Reading a nanobody interface with a DUF190 protein, mutation by mutation

The starting design is a 125-residue nanobody that sits against its target, a DUF190 domain-containing protein from Acidimicrobiales, almost entirely through its CDR3 loop. Every structure and binding effect here is computed, and nothing has been measured.

Target sequence: MDEIATKVSIFFSEDDRLHHHSLHEAVLNRAKDYGVTGATVWRGIEGFGRSGHVRTSRFPDANTGLPLVVELIDSPERMEDFLMTIGDLAHGFLVTKEEVRVTRIQIPAS

Starting nanobody: QVQLQESGGGLVQAGGSLRLSCAASGRTSSVKGMGWFRQAPGKEREFVATINFKGGSTYYTDSVKGRFTISRDNAKNTVYLQMNSLKPDDTAVYYCAAALLAGPKPTGIIHYDYWGQGTQVTVSS

This is the structural model for those sequences.
């Protein structure tokens, strides 16, 4: 059985921080505390975003973090509610929203 | 690895009462909440009620509020749905569901990891 969910991707880098904490960790922790159905942080091997700087693992630099994507999945209502709670962390960052069909694969009893 | 078995369904006249049971077995210590959904012919499965195992808080869809009560027994492996003042619109297959992760408003199918096979409730006029 399928249902419609919202998948959100928030684009950060390893260098994006709130004080002593990375923004992606802060979002992940809030997602866990809220009970978001699914949350994953992806590390990119190369990319650019808000700053325009190309970030790449091909030429390591101690001062340059790699691109990250925080991916969140939940029902549309819960995702909307959750996103409102992280405006302080995600303000100004690129966020994409997708409507997706989700299911849980289950083995029938017989 | 949680198995759920519903029971207590049947035929009842409008205005009557029925109590559904859901027995959980397997790795039940990992379950953080349980709820009930229902599906009428030709309609999508819809949320009915849920109980959070931490603190025992409950939540109900508007159409059953005040008529249905979800509860958990002493054994902690069985959840009940007491259905009073039944209406023909309550006719459906009722499914028990179990969640491994607690969260607010767990009204979506995706919020539940394990499901029972369902029990038929028919309310005649």
């Amino acid at each position: 059985m399928d249902e419609i969910a919202t998948k959100v991707s928030i684009f950060f880098s390893e260098d994006d921080r709130l004080h002593h904490h990375s923004l992606h960790e802060a979002v992940l922790n809030r997602a866990k505390d809220y009970g978001v159905t699914g949350a994953t942080v992806w590390r990119g091997i190369e990319g650019f975003g808000r700053s325009g700087h190309v970030r790449t693992s091909r030429f390591p630099d101690a001062n340059t973090g790699l691109p990250l994507v925080v991916e969140l999945i939940d029902s549309p209502e819960r995702m909307e509610d959750f996103l409102m709670t992280i405006g302080d962390l995600a303000h100004g960052f690129l966020v994409t929203k997708e409507e997706v069909r989700v299911t849980r694969i289950q083995i029938p009893a017989s | 690895q949680v198995q759920l078995q519903e029971s207590g369904g049947g035929l009842v006249q409008a205005g009557g009462s029925l109590r559904l049971s859901c027995a959980a077995s397997g790795r039940t210590s990992s379950v953080k909440g349980m709820g009930w959904f229902r599906q009428a012919p030709g309609k999508e499965r819809e949320f009915v009620a849920t109980i959070n195992f931490k603190g025992g808080s409950t939540y109900y869809t508007d159409s059953v509020k005040g008529r249905f009560t979800i509860s958990r027994d002493n054994a902690k492996n069985t959840v009940y749905l007491q259905m009073n003042s039944l209406k023909p619109d309550d006719t459906a297959v009722y499914y028990c569901a179990a969640a491994l992760l607690a969260g607010p408003k767990p009204t979506g199918i995706i919020h539940y990891d394990y499901w029972g096979q369902g029990t038929q409730v028919t309310v005649s006029s």

Numbering runs sequentially along each chain, without an antibody scheme. Early in CDR3, L101 lies against the target's G35, P104 rests on target Y34 with a backbone hydrogen bond to R78, and K105 forms salt bridges with the helix residues E77 and D81. Further along, the backbone of I109, I110 and Y112 hydrogen bonds to the target's E3 and R104, while the I110 side chain sits among E3, D74 and V102. Nanobody H111 hydrogen bonds to target D74 and R78, and D113 pairs with target R104. From the framework, R45 and Q117 touch the target's M1 and A109, respectively.

Each variant is made from, and compared with, the best design up to that point, which I call the template.

The first variant, G108->A + D113->N, is a better predicted binder and becomes the template. A108 brushes the target's S75 as well as E3, while N113 gives up the salt bridge to target R104 and keeps only a faint contact. Nanobody H111 gains a hydrogen bond to S75, and L101 eases away from G35. Alanine may steady the loop, but the contacts offer no clear explanation, and neither mutation can be credited alone.

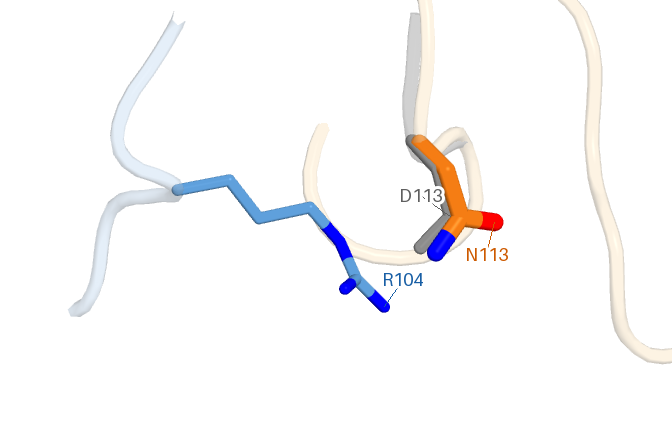
D113->N beside target R104, with the old side chain in gray, the new one in orange and target residues in blue. Only one of the repeated predictions is pictured each time, with dashes for its possible hydrogen bonds; only those that persist from model to model count as bonds in the text.

I110->F gives a better predicted binder again, and it is carried forward. Phenylalanine keeps the backbone hydrogen bonds to the target's E3 and R104 and the contacts with E3, D74 and V102, and it also reaches A5, T37 and S75. The broad, flat ring probably covers this patch more fully than isoleucine, enough to outweigh the loss of H111's new bond to S75.

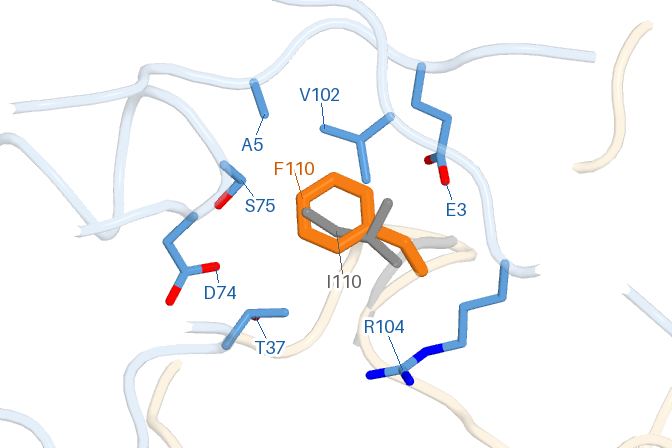
I110->F among target E3, A5, T37, D74, S75, V102 and R104.

With F110->T, the design is a far poorer predicted binder, and the template stays. No reliable binding position emerges, so there are no new contacts to inspect. Threonine is short and partly polar, and it presumably leaves bare much of the surface that the ring covers between the target's A5, T37 and V102.

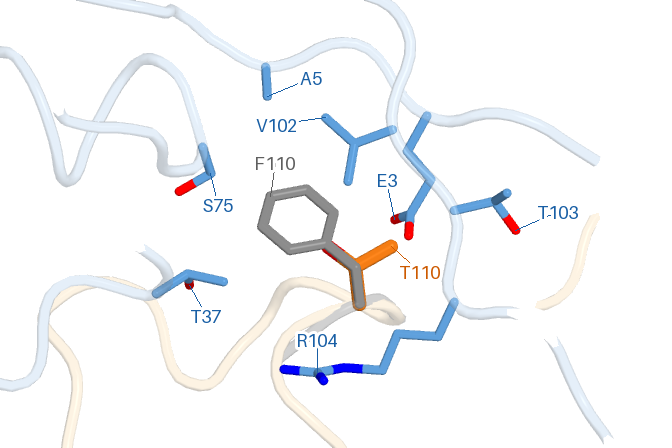
F110->T laid onto the template's pose, near target E3, A5, T37, S75, V102, T103 and R104.

I109->L makes an essentially equivalent predicted binder and is not adopted. Both residues lie against the target's E3 and hydrogen bond to it through the backbone. That bond needs no particular side chain, which may be why exchanging these isomers matters so little.

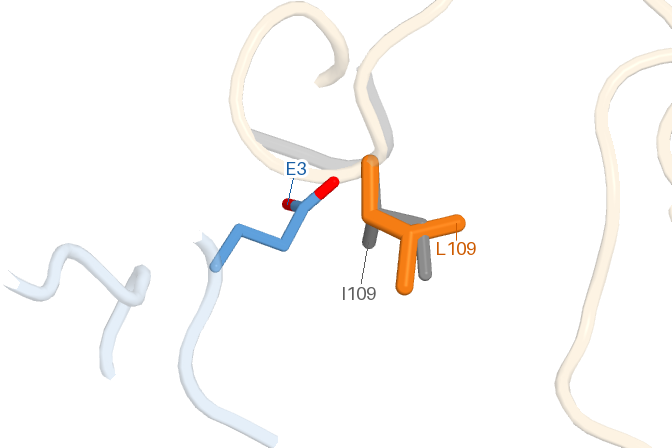
I109->L next to target E3.

Combining G103->T + F110->W produces a much poorer predicted binder, with no trustworthy placement on the target. In the template, G103 just skims the target's Y34, G35 and R78, while F110 is closely surrounded. Both mutations add bulk, so crowding is plausible at either site, and this pair cannot tell them apart.

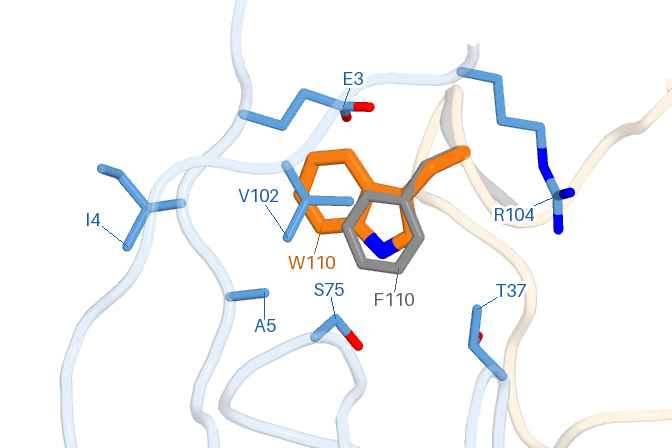
F110->W overlaid on the template's pose, with target E3, I4, A5, T37, S75, V102 and R104.

The K105->E variant is a far poorer predicted binder, and its position on the target becomes uncertain. The template's lysine forms a salt bridge with target E77, and D81 lies one helical turn away. Glutamate removes that attraction and would face an acidic patch with a negative charge of its own, so repulsion is the likely cause.

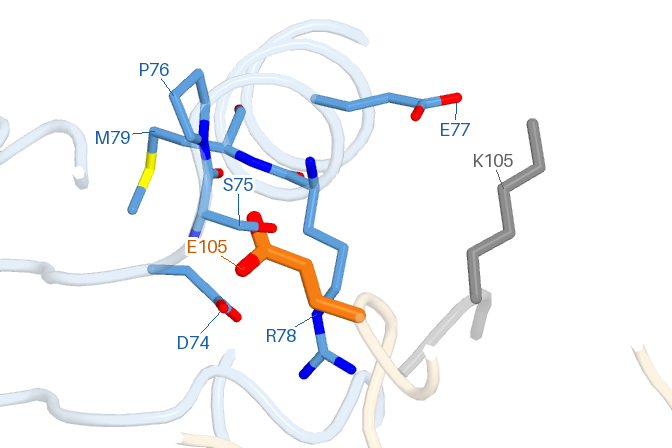
K105->E placed on the template's pose, by target D74, S75, P76, E77, R78 and M79.

Mutating the nanobody with P104->R yields a poorer predicted binder. Arginine still rests on the target's Y34 and keeps the backbone hydrogen bond to R78, so the contacts do not account for the drop. Proline restricts the backbone, and one reasonable guess is that it helps hold this part of the loop in shape.

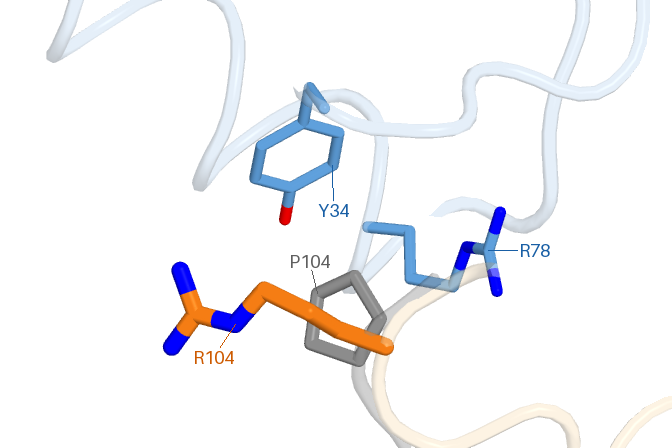
P104->R with target Y34 and R78.

For Y112->R, the result is a much poorer predicted binder that cannot be placed reliably. That is striking, because in this template the tyrosine only grazes target R104. Its ring may support the nanobody's own loop, a role that contacts with the target would not reveal. Bringing a positive charge close to the target's arginine could add to the cost.

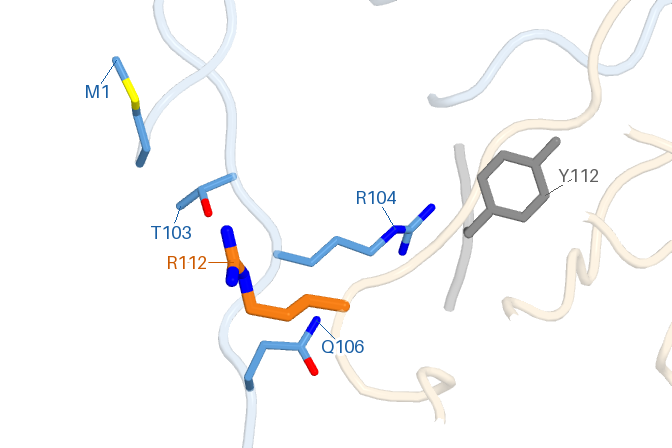
Y112->R superimposed on the template's pose, near target M1, T103, R104 and Q106.

On its own, F110->W is a poorer predicted binder. Tryptophan touches the same target residues as phenylalanine and keeps the backbone hydrogen bond to target R104, but loses the one to E3. The larger ring seems to fit only by displacing the backbone. The drop is smaller than with G103->T + F110->W, which suggests that threonine at 103 adds a penalty of its own.

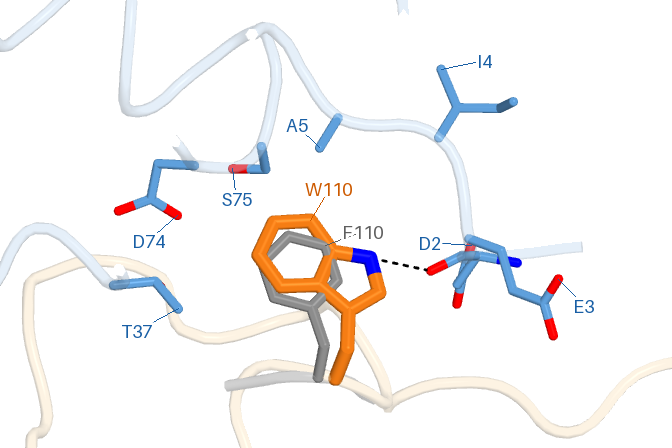
F110->W among target D2, E3, I4, A5, T37, D74 and S75.

The double mutation P104->L + Y112->G gives a far poorer predicted binder, with no dependable docking arrangement. It removes both the proline that lies on target Y34 and the tyrosine beside target R104. Each position has already proved sensitive, and a floppier loop would fit the result, though the blame cannot be divided.

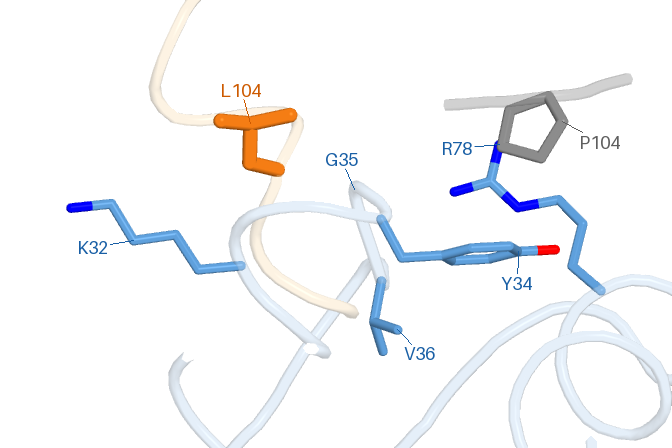
P104->L laid onto the template's pose, with target K32, Y34, G35, V36 and R78.

G103->Y + F110->Y is likewise a much poorer predicted binder, and no convincing complex forms. One tyrosine puts a large ring where glycine passes the target's Y34 and G35, and the other adds a hydroxyl to the ring lying against A5, T37 and V102. Either could be hard to accommodate, so this says little about tyrosine at 110 alone.

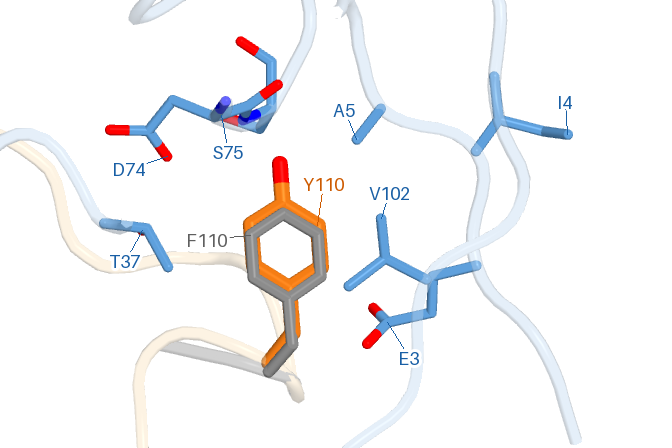
F110->Y overlaid on the template's pose, among target E3, I4, A5, T37, D74, S75 and V102.

A better predicted binder comes from L101->Q + K105->R, which becomes the new template. Where leucine only brushed the target's V36 and T37, glutamine hydrogen bonds to the V36 backbone and settles against T37. Where lysine reached only E77, arginine forms salt bridges with both E77 and D81, as suits its broad charged tip. Nanobody H111 loses its hydrogen bond to target R78. Both mutations look useful, but their separate contributions are unknown.

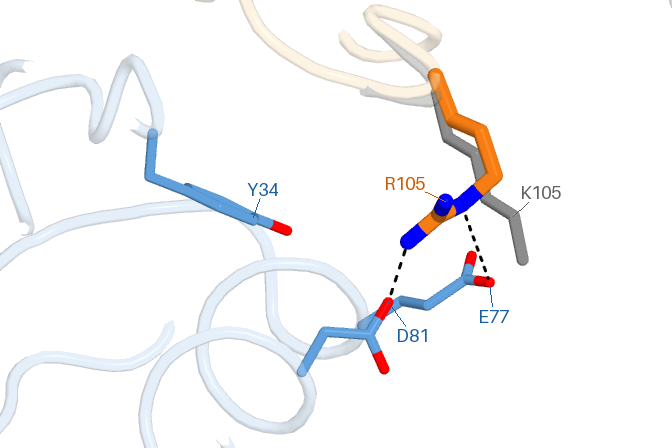
K105->R with target Y34, E77 and D81.

A108->H + N113->G turns out to be a poorer predicted binder, so the template is kept. Histidine contacts the target's S75 and hydrogen bonds to E77, but nanobody R105 loses its salt bridge to that same glutamate. G113 stays in marginal contact with target R104 and Q106, as asparagine was. Histidine may be competing with R105 for E77, although extra flexibility from the glycine could also matter.

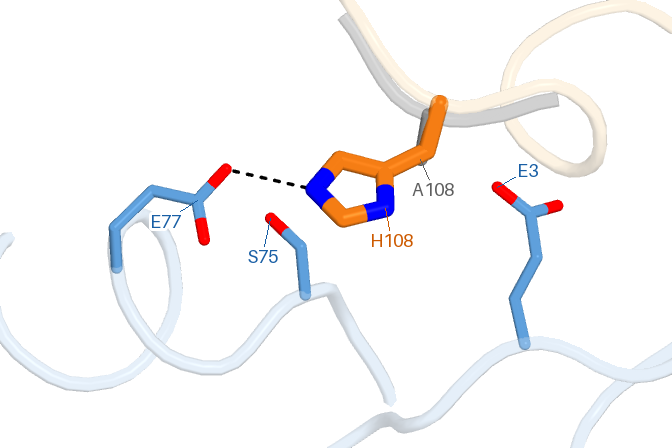
A108->H beside target E3, S75 and E77.

The single mutation G103->D makes a far poorer predicted binder. Aspartate still skims the target's Y34 and G35, but forms no salt bridge with R78 and even loses glycine's light contact with it. Nanobody Q101 comes away from T37, while H111 regains its hydrogen bond to R78. These modest shifts hardly explain so large a drop. The loop may need glycine's small size or unusual backbone freedom here.

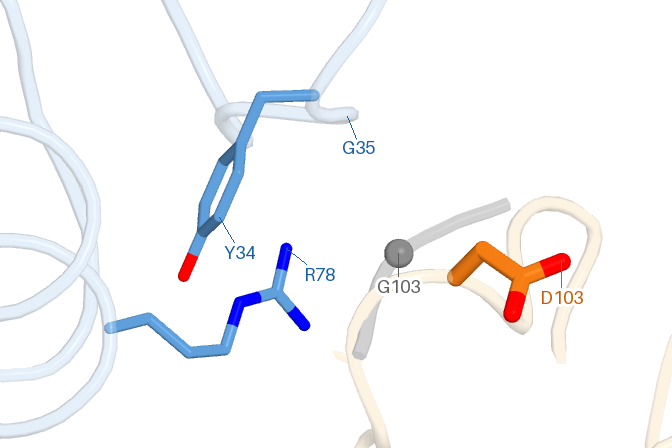
G103->D near target Y34, G35 and R78.

With G103->N, the nanobody is also a much poorer predicted binder, this time without a credible bound position. Asparagine is about the size of aspartate but neutral, so charge alone is unlikely to be the trouble. More probably, this bend past the target's Y34, G35 and R78 tolerates side chains badly.

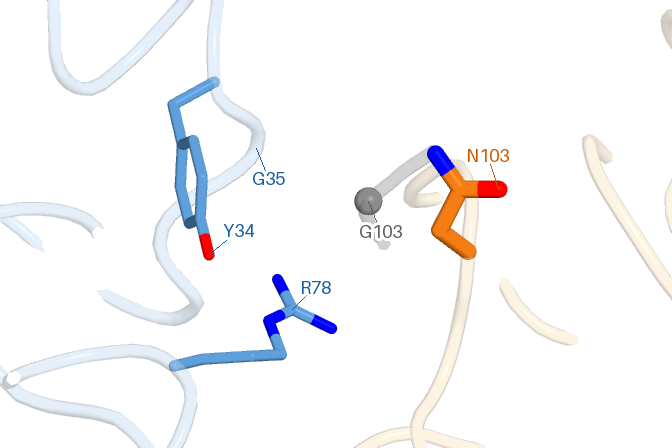
G103->N placed on the template's pose, by target Y34, G35 and R78.

Next, A102->G + F110->L is a poorer predicted binder. G102 adds a faint contact with target R78 to those with Y34 and G35. Leucine keeps the backbone hydrogen bonds and most of the ring's neighbors, but falls short of target A5, and nanobody I109 no longer rests on E3. New hydrogen bonds, from H111 to S75 and R78 and from the Y112 backbone to target R104, do not compensate. Less complete packing is a plausible cause, with the glycine's share unknown.

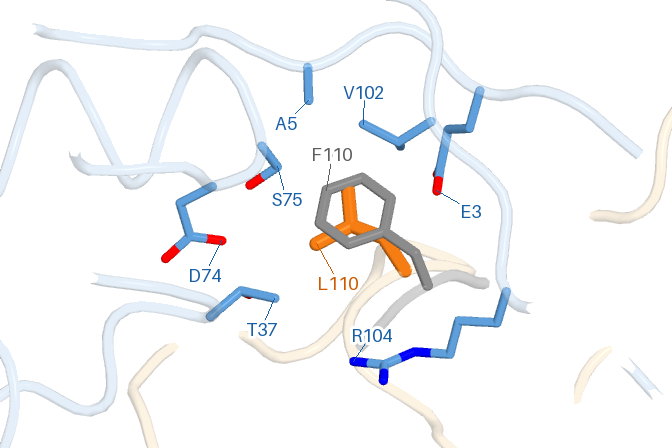
F110->L among target E3, A5, T37, D74, S75, V102 and R104.

I109->N leaves the design a comparable predicted binder, and the template keeps isoleucine. Asparagine retains the backbone hydrogen bond and contact with the target's E3, adds a side-chain hydrogen bond to it, and touches M1. The new bond may simply replace bonds to water. As with leucine, the backbone appears to matter more than the side chain.

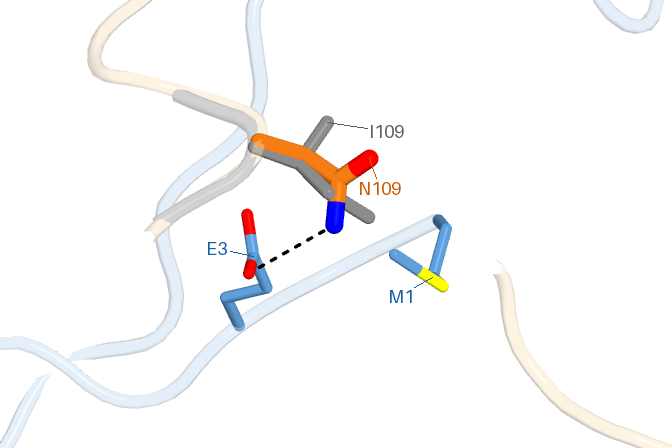
I109->N with target M1 and E3.

Pairing G103->M + A108->P results in a far poorer predicted binder whose placement is unreliable. Both original residues touch the target only lightly, G103 around Y34 and A108 at E3. Losing the glycine could be enough, given the other mutations there, though proline might also distort the backbone leading into I109 and F110.

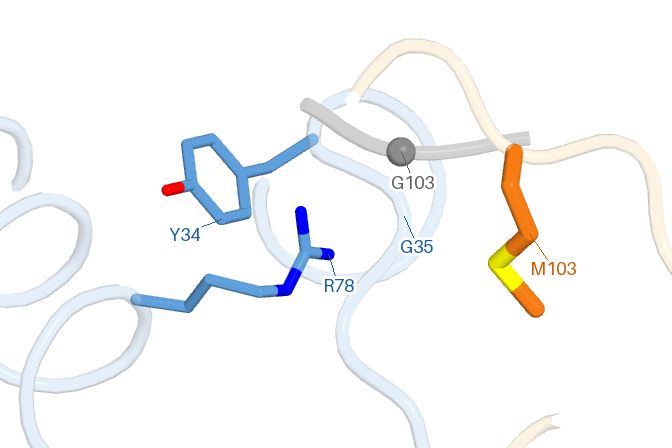
G103->M superimposed on the template's pose, near target Y34, G35 and R78.

The A102->Q + F110->L variant is a much poorer predicted binder, with no well-defined complex. It differs from A102->G + F110->L only at nanobody position 102, so the further decline points to glutamine, at least alongside L110. Alanine there just grazes the target's Y34 and G35, and a long side chain may not have room.

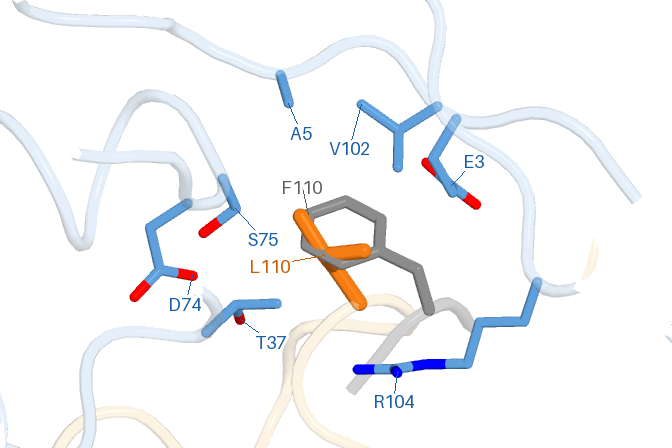
F110->L laid onto the template's pose, with target E3, A5, T37, D74, S75, V102 and R104.

The best design overall therefore carries L101->Q + K105->R + G108->A + I110->F + D113->N. It is a far better predicted binder than the starting nanobody, and its interface is modelled with confidence.

Final nanobody: QVQLQESGGGLVQAGGSLRLSCAASGRTSSVKGMGWFRQAPGKEREFVATINFKGGSTYYTDSVKGRFTISRDNAKNTVYLQMNSLKPDDTAVYYCAAALQAGPRPTAIFHYNYWGQGTQVTVSS

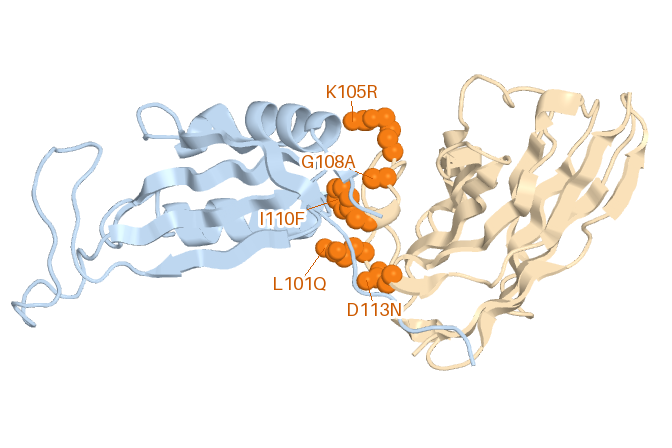
The whole final complex, with the target in pale blue, the nanobody in pale orange and the side chains that differ from the start as orange spheres.

For this target, the predictions favor phenylalanine at nanobody position 110, covering the patch around the target's A5, T37 and V102 while its backbone bonds to E3 and R104. They favor a positive residue at 105 facing E77 and D81, with the best design pairing arginine there with a glutamine at 101 that bonds to the V36 backbone. Proline at 104 suits the spot against Y34. H111 stays against the target's D74 and R78 in the final model, though it is never mutated. Position 109 accepts isoleucine, leucine or asparagine, apparently because its main job is a backbone bond to E3.

The predictions also favor keeping glycine at 103, a small residue at 102 and tyrosine at 112, light as their target contacts are. They argue against a negative charge at 105, a residue at 110 that is smaller or bulkier than phenylalanine, and probably a side chain at 108 that competes for the target's E77.